The target is a CDGSH iron-sulfur domain-containing protein from Actinomycetota, possibly a single domain of it.

Target sequence: MSETTEGPTKVTLIPDGPLMVTGEVEICDNDGNVLRTASKISLCRCGHSEIKPYCDGAHKRNNFKA

Starting antibody Fv, numbered sequentially along each chain: VH: EVQLVESGGGLVQPGGSLRLSCEASEIPFTELPSNWVRQAPGKGLEWVSIIDMDGDTDYADSVKGRFTISRDNSKNTMYLQMNSLRAEDTAVYYCARGADEKMFIFWGQGTLVTVSS VL: QSVLTQPPSVSAAPGQKVTISCSGSSSNIGRNAVSWYQQLPGTAPKLLIYDNSYRVSGIPDRFSGSKSGTSATLGITGLQTGDEADYYCGTWDDSLGGMVFGGGTKLTVL

Co-folded model of the target and the binder:
Amino acid sequence: MSETTEGPTKVTLIPDGPLMVTGEVEICDNDGNVLRTASKISLCRCGHSEIKPYCDGAHKRNNFKA
Amino acid sequence: EVQLVESGGGLVQPGGSLRLSCEASEIPFTELPSNWVRQAPGKGLEWVSIIDMDGDTDYADSVKGRFTISRDNSKNTMYLQMNSLRAEDTAVYYCARGADEKMFIFWGQGTLVTVSS
Amino acid sequence: QSVLTQPPSVSAAPGQKVTISCSGSSSNIGRNAVSWYQQLPGTAPKLLIYDNSYRVSGIPDRFSGSKSGTSATLGITGLQTGDEADYYCGTWDDSLGGMVFGGGTKLTVL
């Protein structure tokens, strides 16, 4: 099929930065409706992105540490 | 703010080549996918190419085999090598970044490529 | 021409509202999230709406987005002269394997 991933979906902790997801995921609203699908995507964990839940680099501007 | 600055545009003859550059000022190319999107004068937007966080690339059918996207992470710079240029490649070329390949939150101001005899 | 179809122009008076349609297919809007971009004269595009209806932080709530079936709509209320721009919808197309955009809609505030 179109997927290249053969193991579990990975969530990589980027130092001082986002969660990088590699693998097929669905981003859903609270009612369970699928908003979008992705196979590689960076998710915000700093809480300051202008396009939540997605990373926009706000972790740099806010000196996020993790 | 994140700043994206394109350069390398200019006038070339059909069949010629140009290399465009896009320098990013804050966010490494390994954290967000990056794209080239072009706009012919007086026309709409057309996606051209992507390089993702892992360095995997893809291209619109209209440019496959002629354009190559690449990057140098140590310089935080992305490139578009354009070969075998045609009149229909005339456009402002933007670098654009988003959380994935399917939306673009950051845009440079563009660099004009004119392909004309 | 464009995979996604938008009206070429719309207009209304200051303070009024407009909607801008974006028609696609099951291979694009029907399966994939829609984004909307504003391009002010002489400038680069700017993301307004992502994931059909979510506003970028800082975008006023007089801009709204929605999607139904294979069509999407951008709504703008309380029109201001500064809203004069070209507006583009964009989405992924599963059949083409890439991003596609509408042809753009020129908004004039009269």

All complexes described here are computer models, so every outcome is a prediction rather than a measurement.

Problem: The starting design is the first reference, the running best against which a variant is judged. What do heavy P28G and E31V in CDR-H1 do?

Solution: The variant scores level with the reference, which stays. G28 loses a marginal contact with target K60. V31 gives up the hydrogen bond to target H59 and shifts its packing from I14 to P18, but keeps the backbone hydrogen bond to S42, which needs no particular side chain.

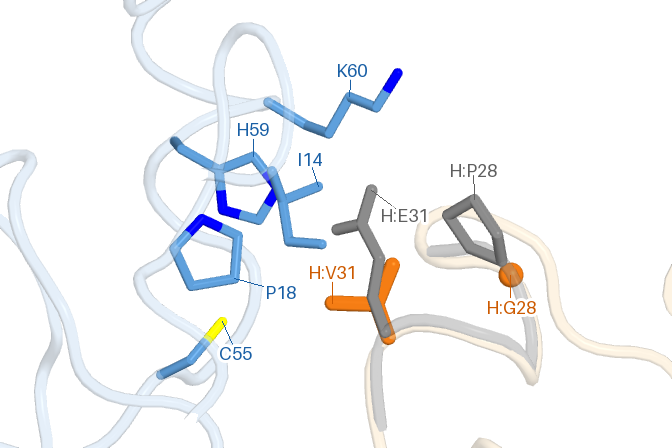
Heavy E31V and P28G near target I14, P18, H59 and K60, with old side chains gray, new ones orange and target residues blue. These views use one predicted model apiece and draw its polar contacts as dashes; the text counts only contacts that most of the models share.

Problem: How does heavy M53Q in CDR-H2 fare alongside D100Y in CDR-H3?

Solution: The pair scores below the reference. Q53 still touches target M20 but trades packing on K40 for a hydrogen bond to S42. Y100 lies against target R36, I41 and Y54, without the salt bridge that D100 makes to R36. Losing that polar partner may matter, though either mutation could be responsible.

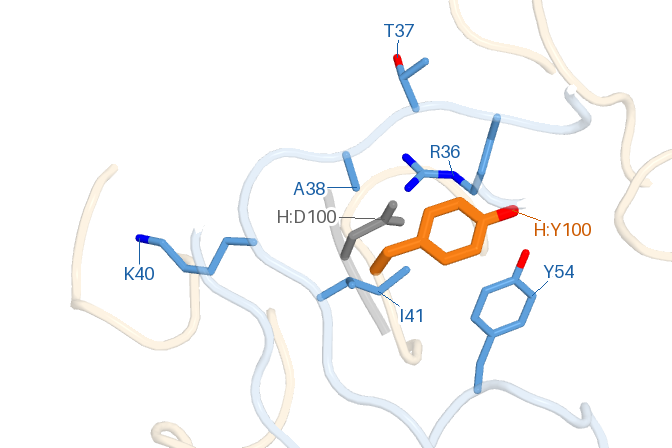
Heavy D100Y with target R36, I41 and Y54.

Problem: What follows from light D51W and S57R, both in CDR-L2?

Solution: The variant is far inferior by the score. In the reference, light D51 forms a salt bridge with target R36, hydrogen-bonds to Y54 and rests against L35, while light S57 pairs backbone to backbone with target E50. The variant cannot be docked reliably, so its contacts are unknown.

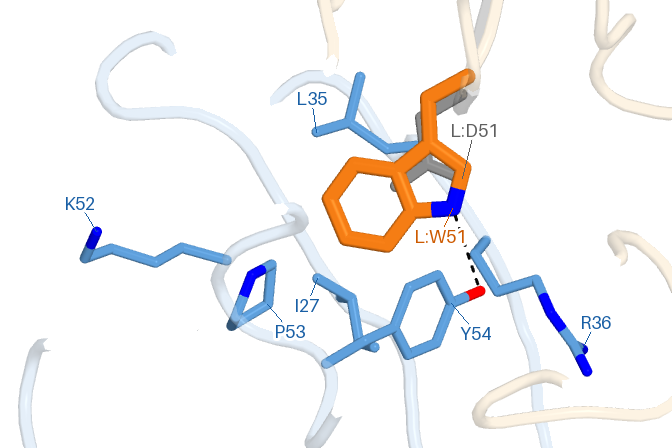
Light D51W with target L35, R36 and Y54.

Problem: Do heavy L32F and P33V in CDR-H1 change the score?

Solution: They score above the reference and are carried forward. L32 touches target C55, and the larger F32 reaches D56 too. Neither residue at heavy 33 holds a lasting contact. Nearby, heavy E31 gains target P18 and heavy A99 gains S42, while heavy M103 leaves I51. This variant alone cannot apportion the credit.

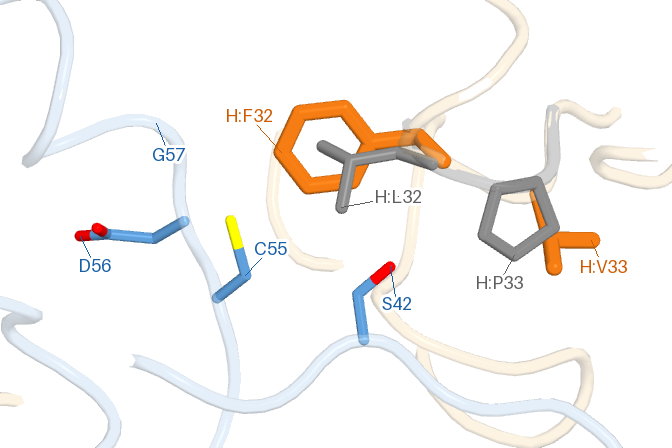
Heavy L32F and P33V near target S42, C55 and D56.

Problem: What happens with light D51R alone?

Solution: It scores far below the reference, and again no trustworthy binding mode emerges. Arginine puts a positive charge where aspartate pairs with target R36 and hydrogen-bonds to Y54. Together with the tryptophan variant, this suggests that the site needs a small, acidic side chain.

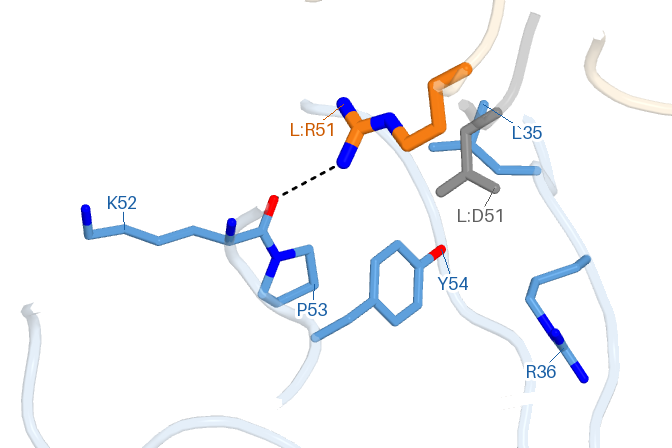
Light D51R with target L35, R36 and Y54.

Problem: And light S57A?

Solution: The score is essentially unchanged, and the reference stands. Alanine preserves both the packing and the backbone hydrogen bond with target E50, so the serine hydroxyl appears dispensable.

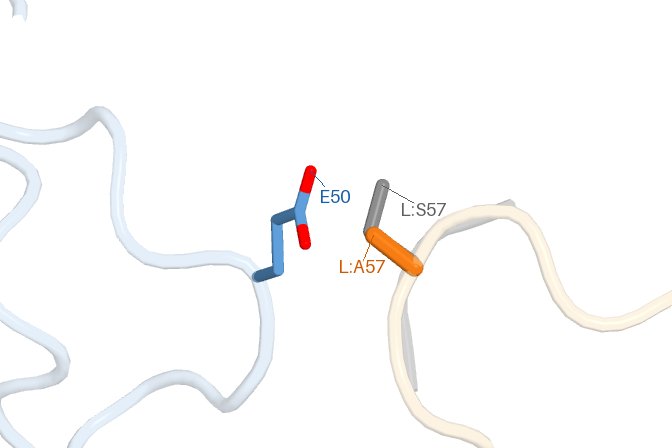
Light S57A beside target E50.

Problem: Where do heavy E31N and F32E leave the design?

Solution: By the score, it is inferior to the reference. N31 retains the backbone bond to target S42 but loses I14, P18 and the hydrogen bond to H59. E32 only grazes target C55, D56 and G57. Replacing a hydrophobic ring with a negative charge near D56 is plausibly unfavorable, although both positions lose contacts.

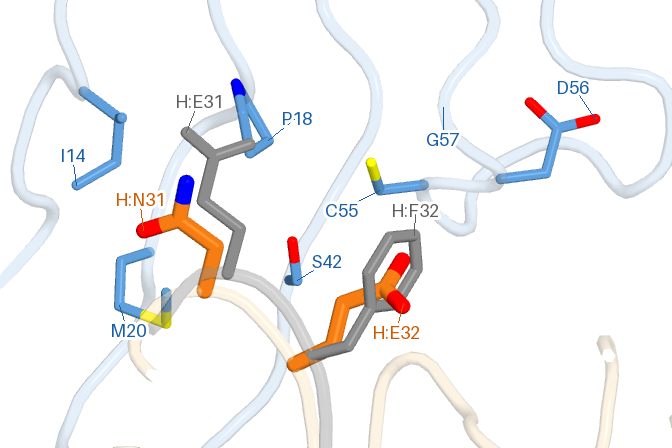
Heavy E31N and F32E with target I14, P18, S42, C55 and D56.

Problem: What is the effect of heavy D54P in CDR-H2?

Solution: It ties with the reference and is not adopted. Proline still lies against target K40 but cannot form the salt bridge, and heavy E31 slips off target P18. Heavy D52 and D56 also pair with K40, which probably makes one acid expendable.

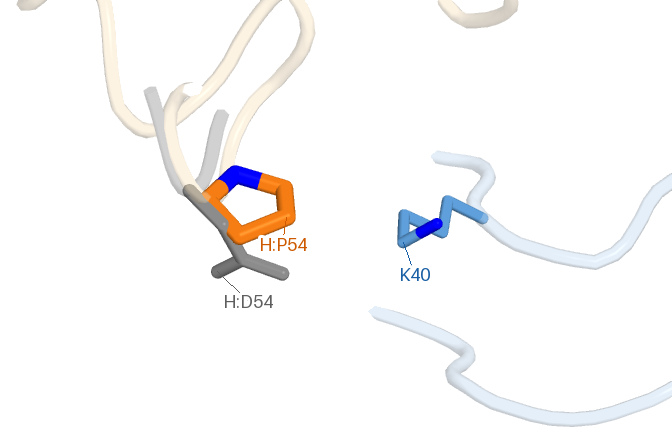
Heavy D54P beside target K40.

Problem: How does heavy I27F, also in CDR-H1, combine with F32T?

Solution: The variant scores about the same, leaving the reference in place. I27 rests on target G57 and K60, whereas F27 covers C55, D56, G57 and H59. T32 has no persistent contact. The new ring may make up for the old one by taking over C55 and D56.

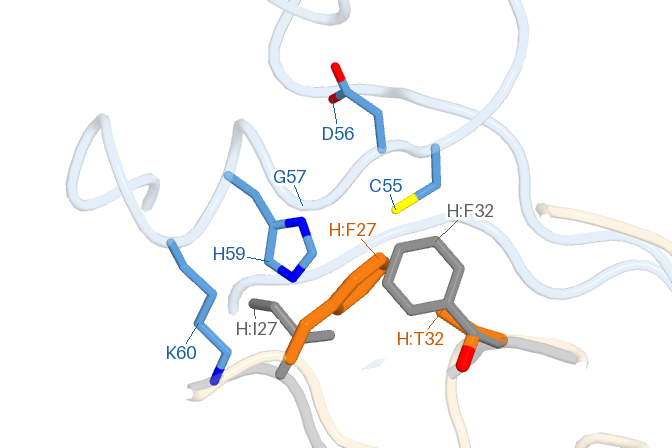
Heavy I27F and F32T with target C55, D56, G57, H59 and K60.

Problem: What if heavy F32L restores the original leucine?

Solution: This variant is superior by the score and becomes the reference. L32 keeps target C55 and lets go of D56, so a broader contact is not necessarily a better one. The design now differs from the start only by heavy P33V, which isolates that mutation as beneficial. Since V33 has no stable target contact, it may act through the shape of the loop.

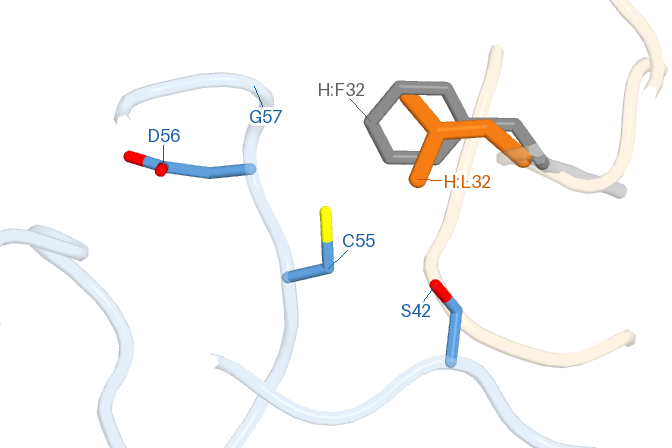
Heavy F32L with target C55 and D56.

Problem: How does heavy L32S compare?

Solution: Serine scores below leucine. It loses target C55, while heavy I27 stops packing on target K60 and heavy D100 on R36. A small polar residue seems to leave this patch uncovered, and here there is no F27 to compensate.

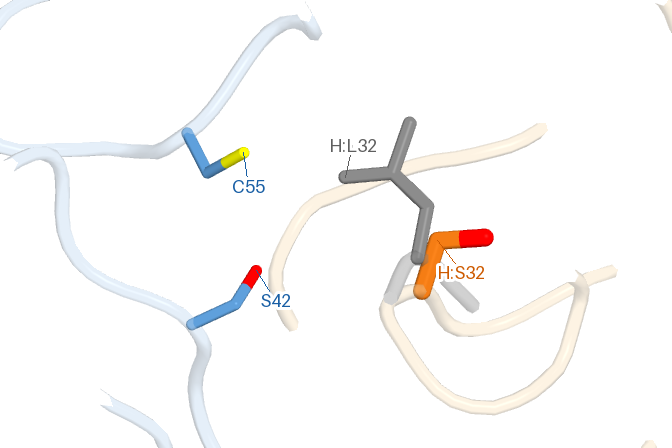
Heavy L32S near target S42 and C55.

Problem: What does heavy D52W do in CDR-H2?

Solution: The score hardly moves, so the reference is retained. Tryptophan packs against target K40 in place of the salt bridge. As with D54P, two other aspartates remain available to the lysine.

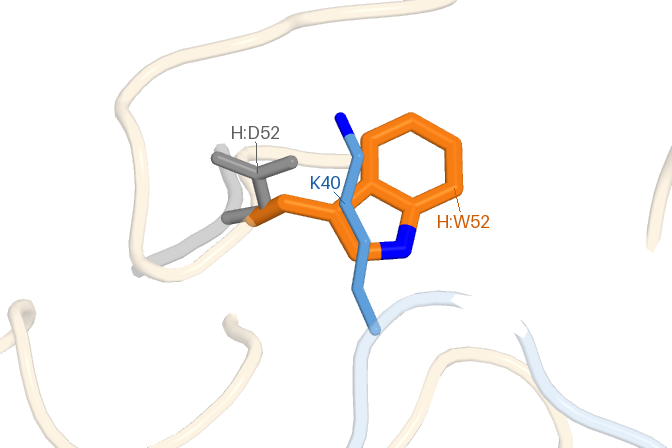
Heavy D52W beside target K40.

Problem: What comes of pairing heavy E31D with D52P?

Solution: The result is inferior by the score. The shorter D31 keeps its hydrogen bonds to target S42 and H59 but no longer reaches I14. P52 touches target K40 without a salt bridge. Earlier variants tolerate each of these losses, so the contacts do not settle the cause; proline might strain CDR-H2.

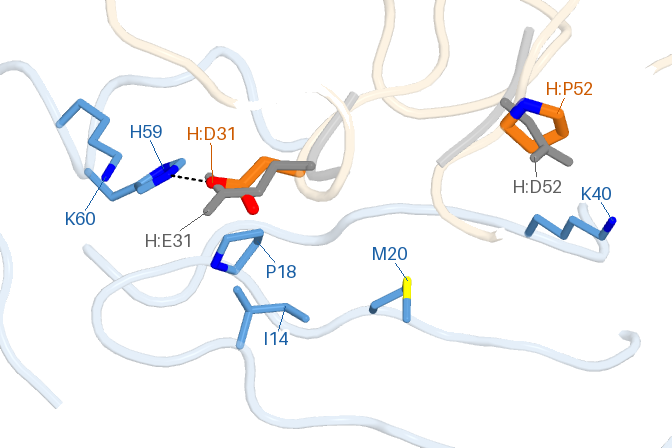
Heavy E31D and D52P with target I14, P18, K40 and H59.

Problem: How does light A33Y in CDR-L1 perform?

Solution: It scores below the reference. Alanine only brushes target L35 and R36, while tyrosine presses against both and V34. Meanwhile, heavy K102 loses its hydrogen bond to the backbone of target T37, suggesting that the ring crowds CDR-H3.

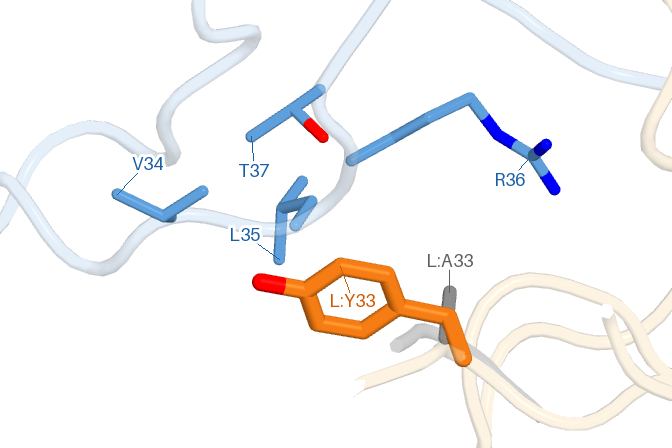
Light A33Y with target V34, L35, R36 and T37.

Problem: What do heavy D100Q and F106K in CDR-H3 bring?

Solution: Together they score above the reference and are kept. Q100 replaces the salt bridge to target R36 with a hydrogen bond, stays against I41 and adds a hydrogen bond to the T37 backbone. Heavy 106 exchanges packing on target D56 for a salt bridge with E50, a natural partner for lysine. Heavy K102, heavy M103 and light A33 also gain contacts with target R36. Neither mutation is tested alone, so the credit belongs to the pair.

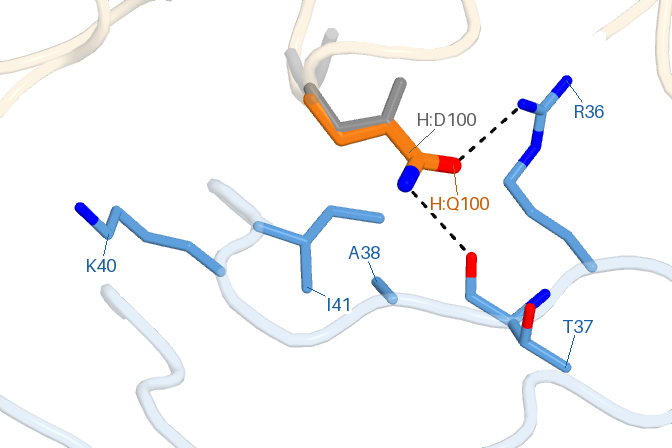
Heavy D100Q with target R36, T37 and I41.

Problem: What is the outcome of heavy I27Y?

Solution: The variant scores far below the reference. Tyrosine keeps target G57 and K60 and adds a hydrogen bond to the G57 backbone, but heavy E31 loses target P18 and heavy I105 loses D56. These changes hardly explain so large a drop. Bulk alone is a doubtful cause, since phenylalanine is tolerated here when paired with T32.

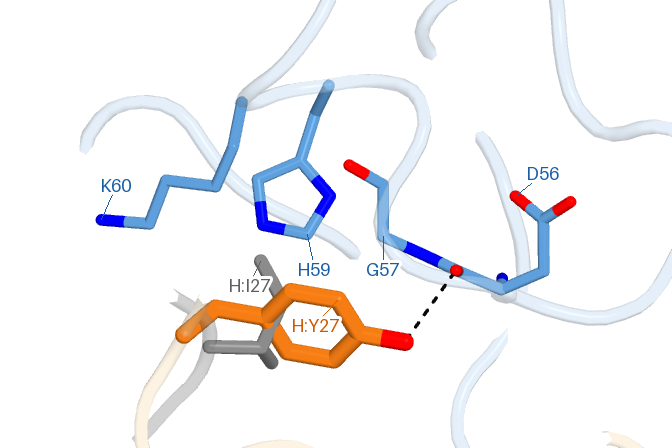
Heavy I27Y with target D56, G57 and K60.

The best design carries heavy P33V, D100Q and F106K. It scores far above the start, and its interface is modeled with confidence.

Final sequence: VH: EVQLVESGGGLVQPGGSLRLSCEASEIPFTELVSNWVRQAPGKGLEWVSIIDMDGDTDYADSVKGRFTISRDNSKNTMYLQMNSLRAEDTAVYYCARGAQEKMFIKWGQGTLVTVSS VL: QSVLTQPPSVSAAPGQKVTISCSGSSSNIGRNAVSWYQQLPGTAPKLLIYDNSYRVSGIPDRFSGSKSGTSATLGITGLQTGDEADYYCGTWDDSLGGMVFGGGTKLTVL

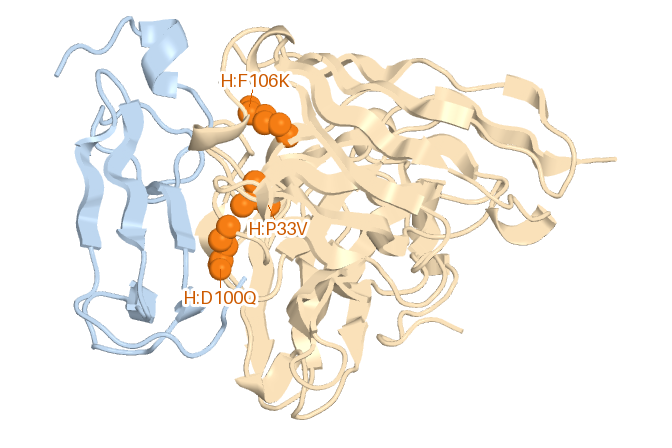
The final complex, with the target pale blue, the binder pale orange and side chains that differ from the start as orange spheres.

The predictions favor a binder that surrounds target R36 with polar partners. Light D51 is the clearest requirement: a small acid that engages both R36 and target Y54. Heavy Q100 and K102 add hydrogen bonds around target R36 and T37, and Q100 is favored together with heavy K106, which pairs with target E50. Light Y50 and heavy M103 and I105, never varied, supply hydrophobic cover for target I51 and Y54.

In CDR-H1, the models favor I27 against target G57 and K60, L32 against C55, and valine over proline at heavy 33. Heavy 31 contributes a backbone bond to target S42, and none of its tested replacements improves on glutamate. Target K40 sits among three heavy-chain aspartates, of which either D52 or D54 can be spared, while light 57 works through its backbone and accepts alanine.

The predictions argue against large or positive side chains at light 51, tyrosine at heavy 27 or light 33, and polar residues at heavy 32 unless a neighbor covers target C55. Extra contact area alone does not reliably improve predicted binding.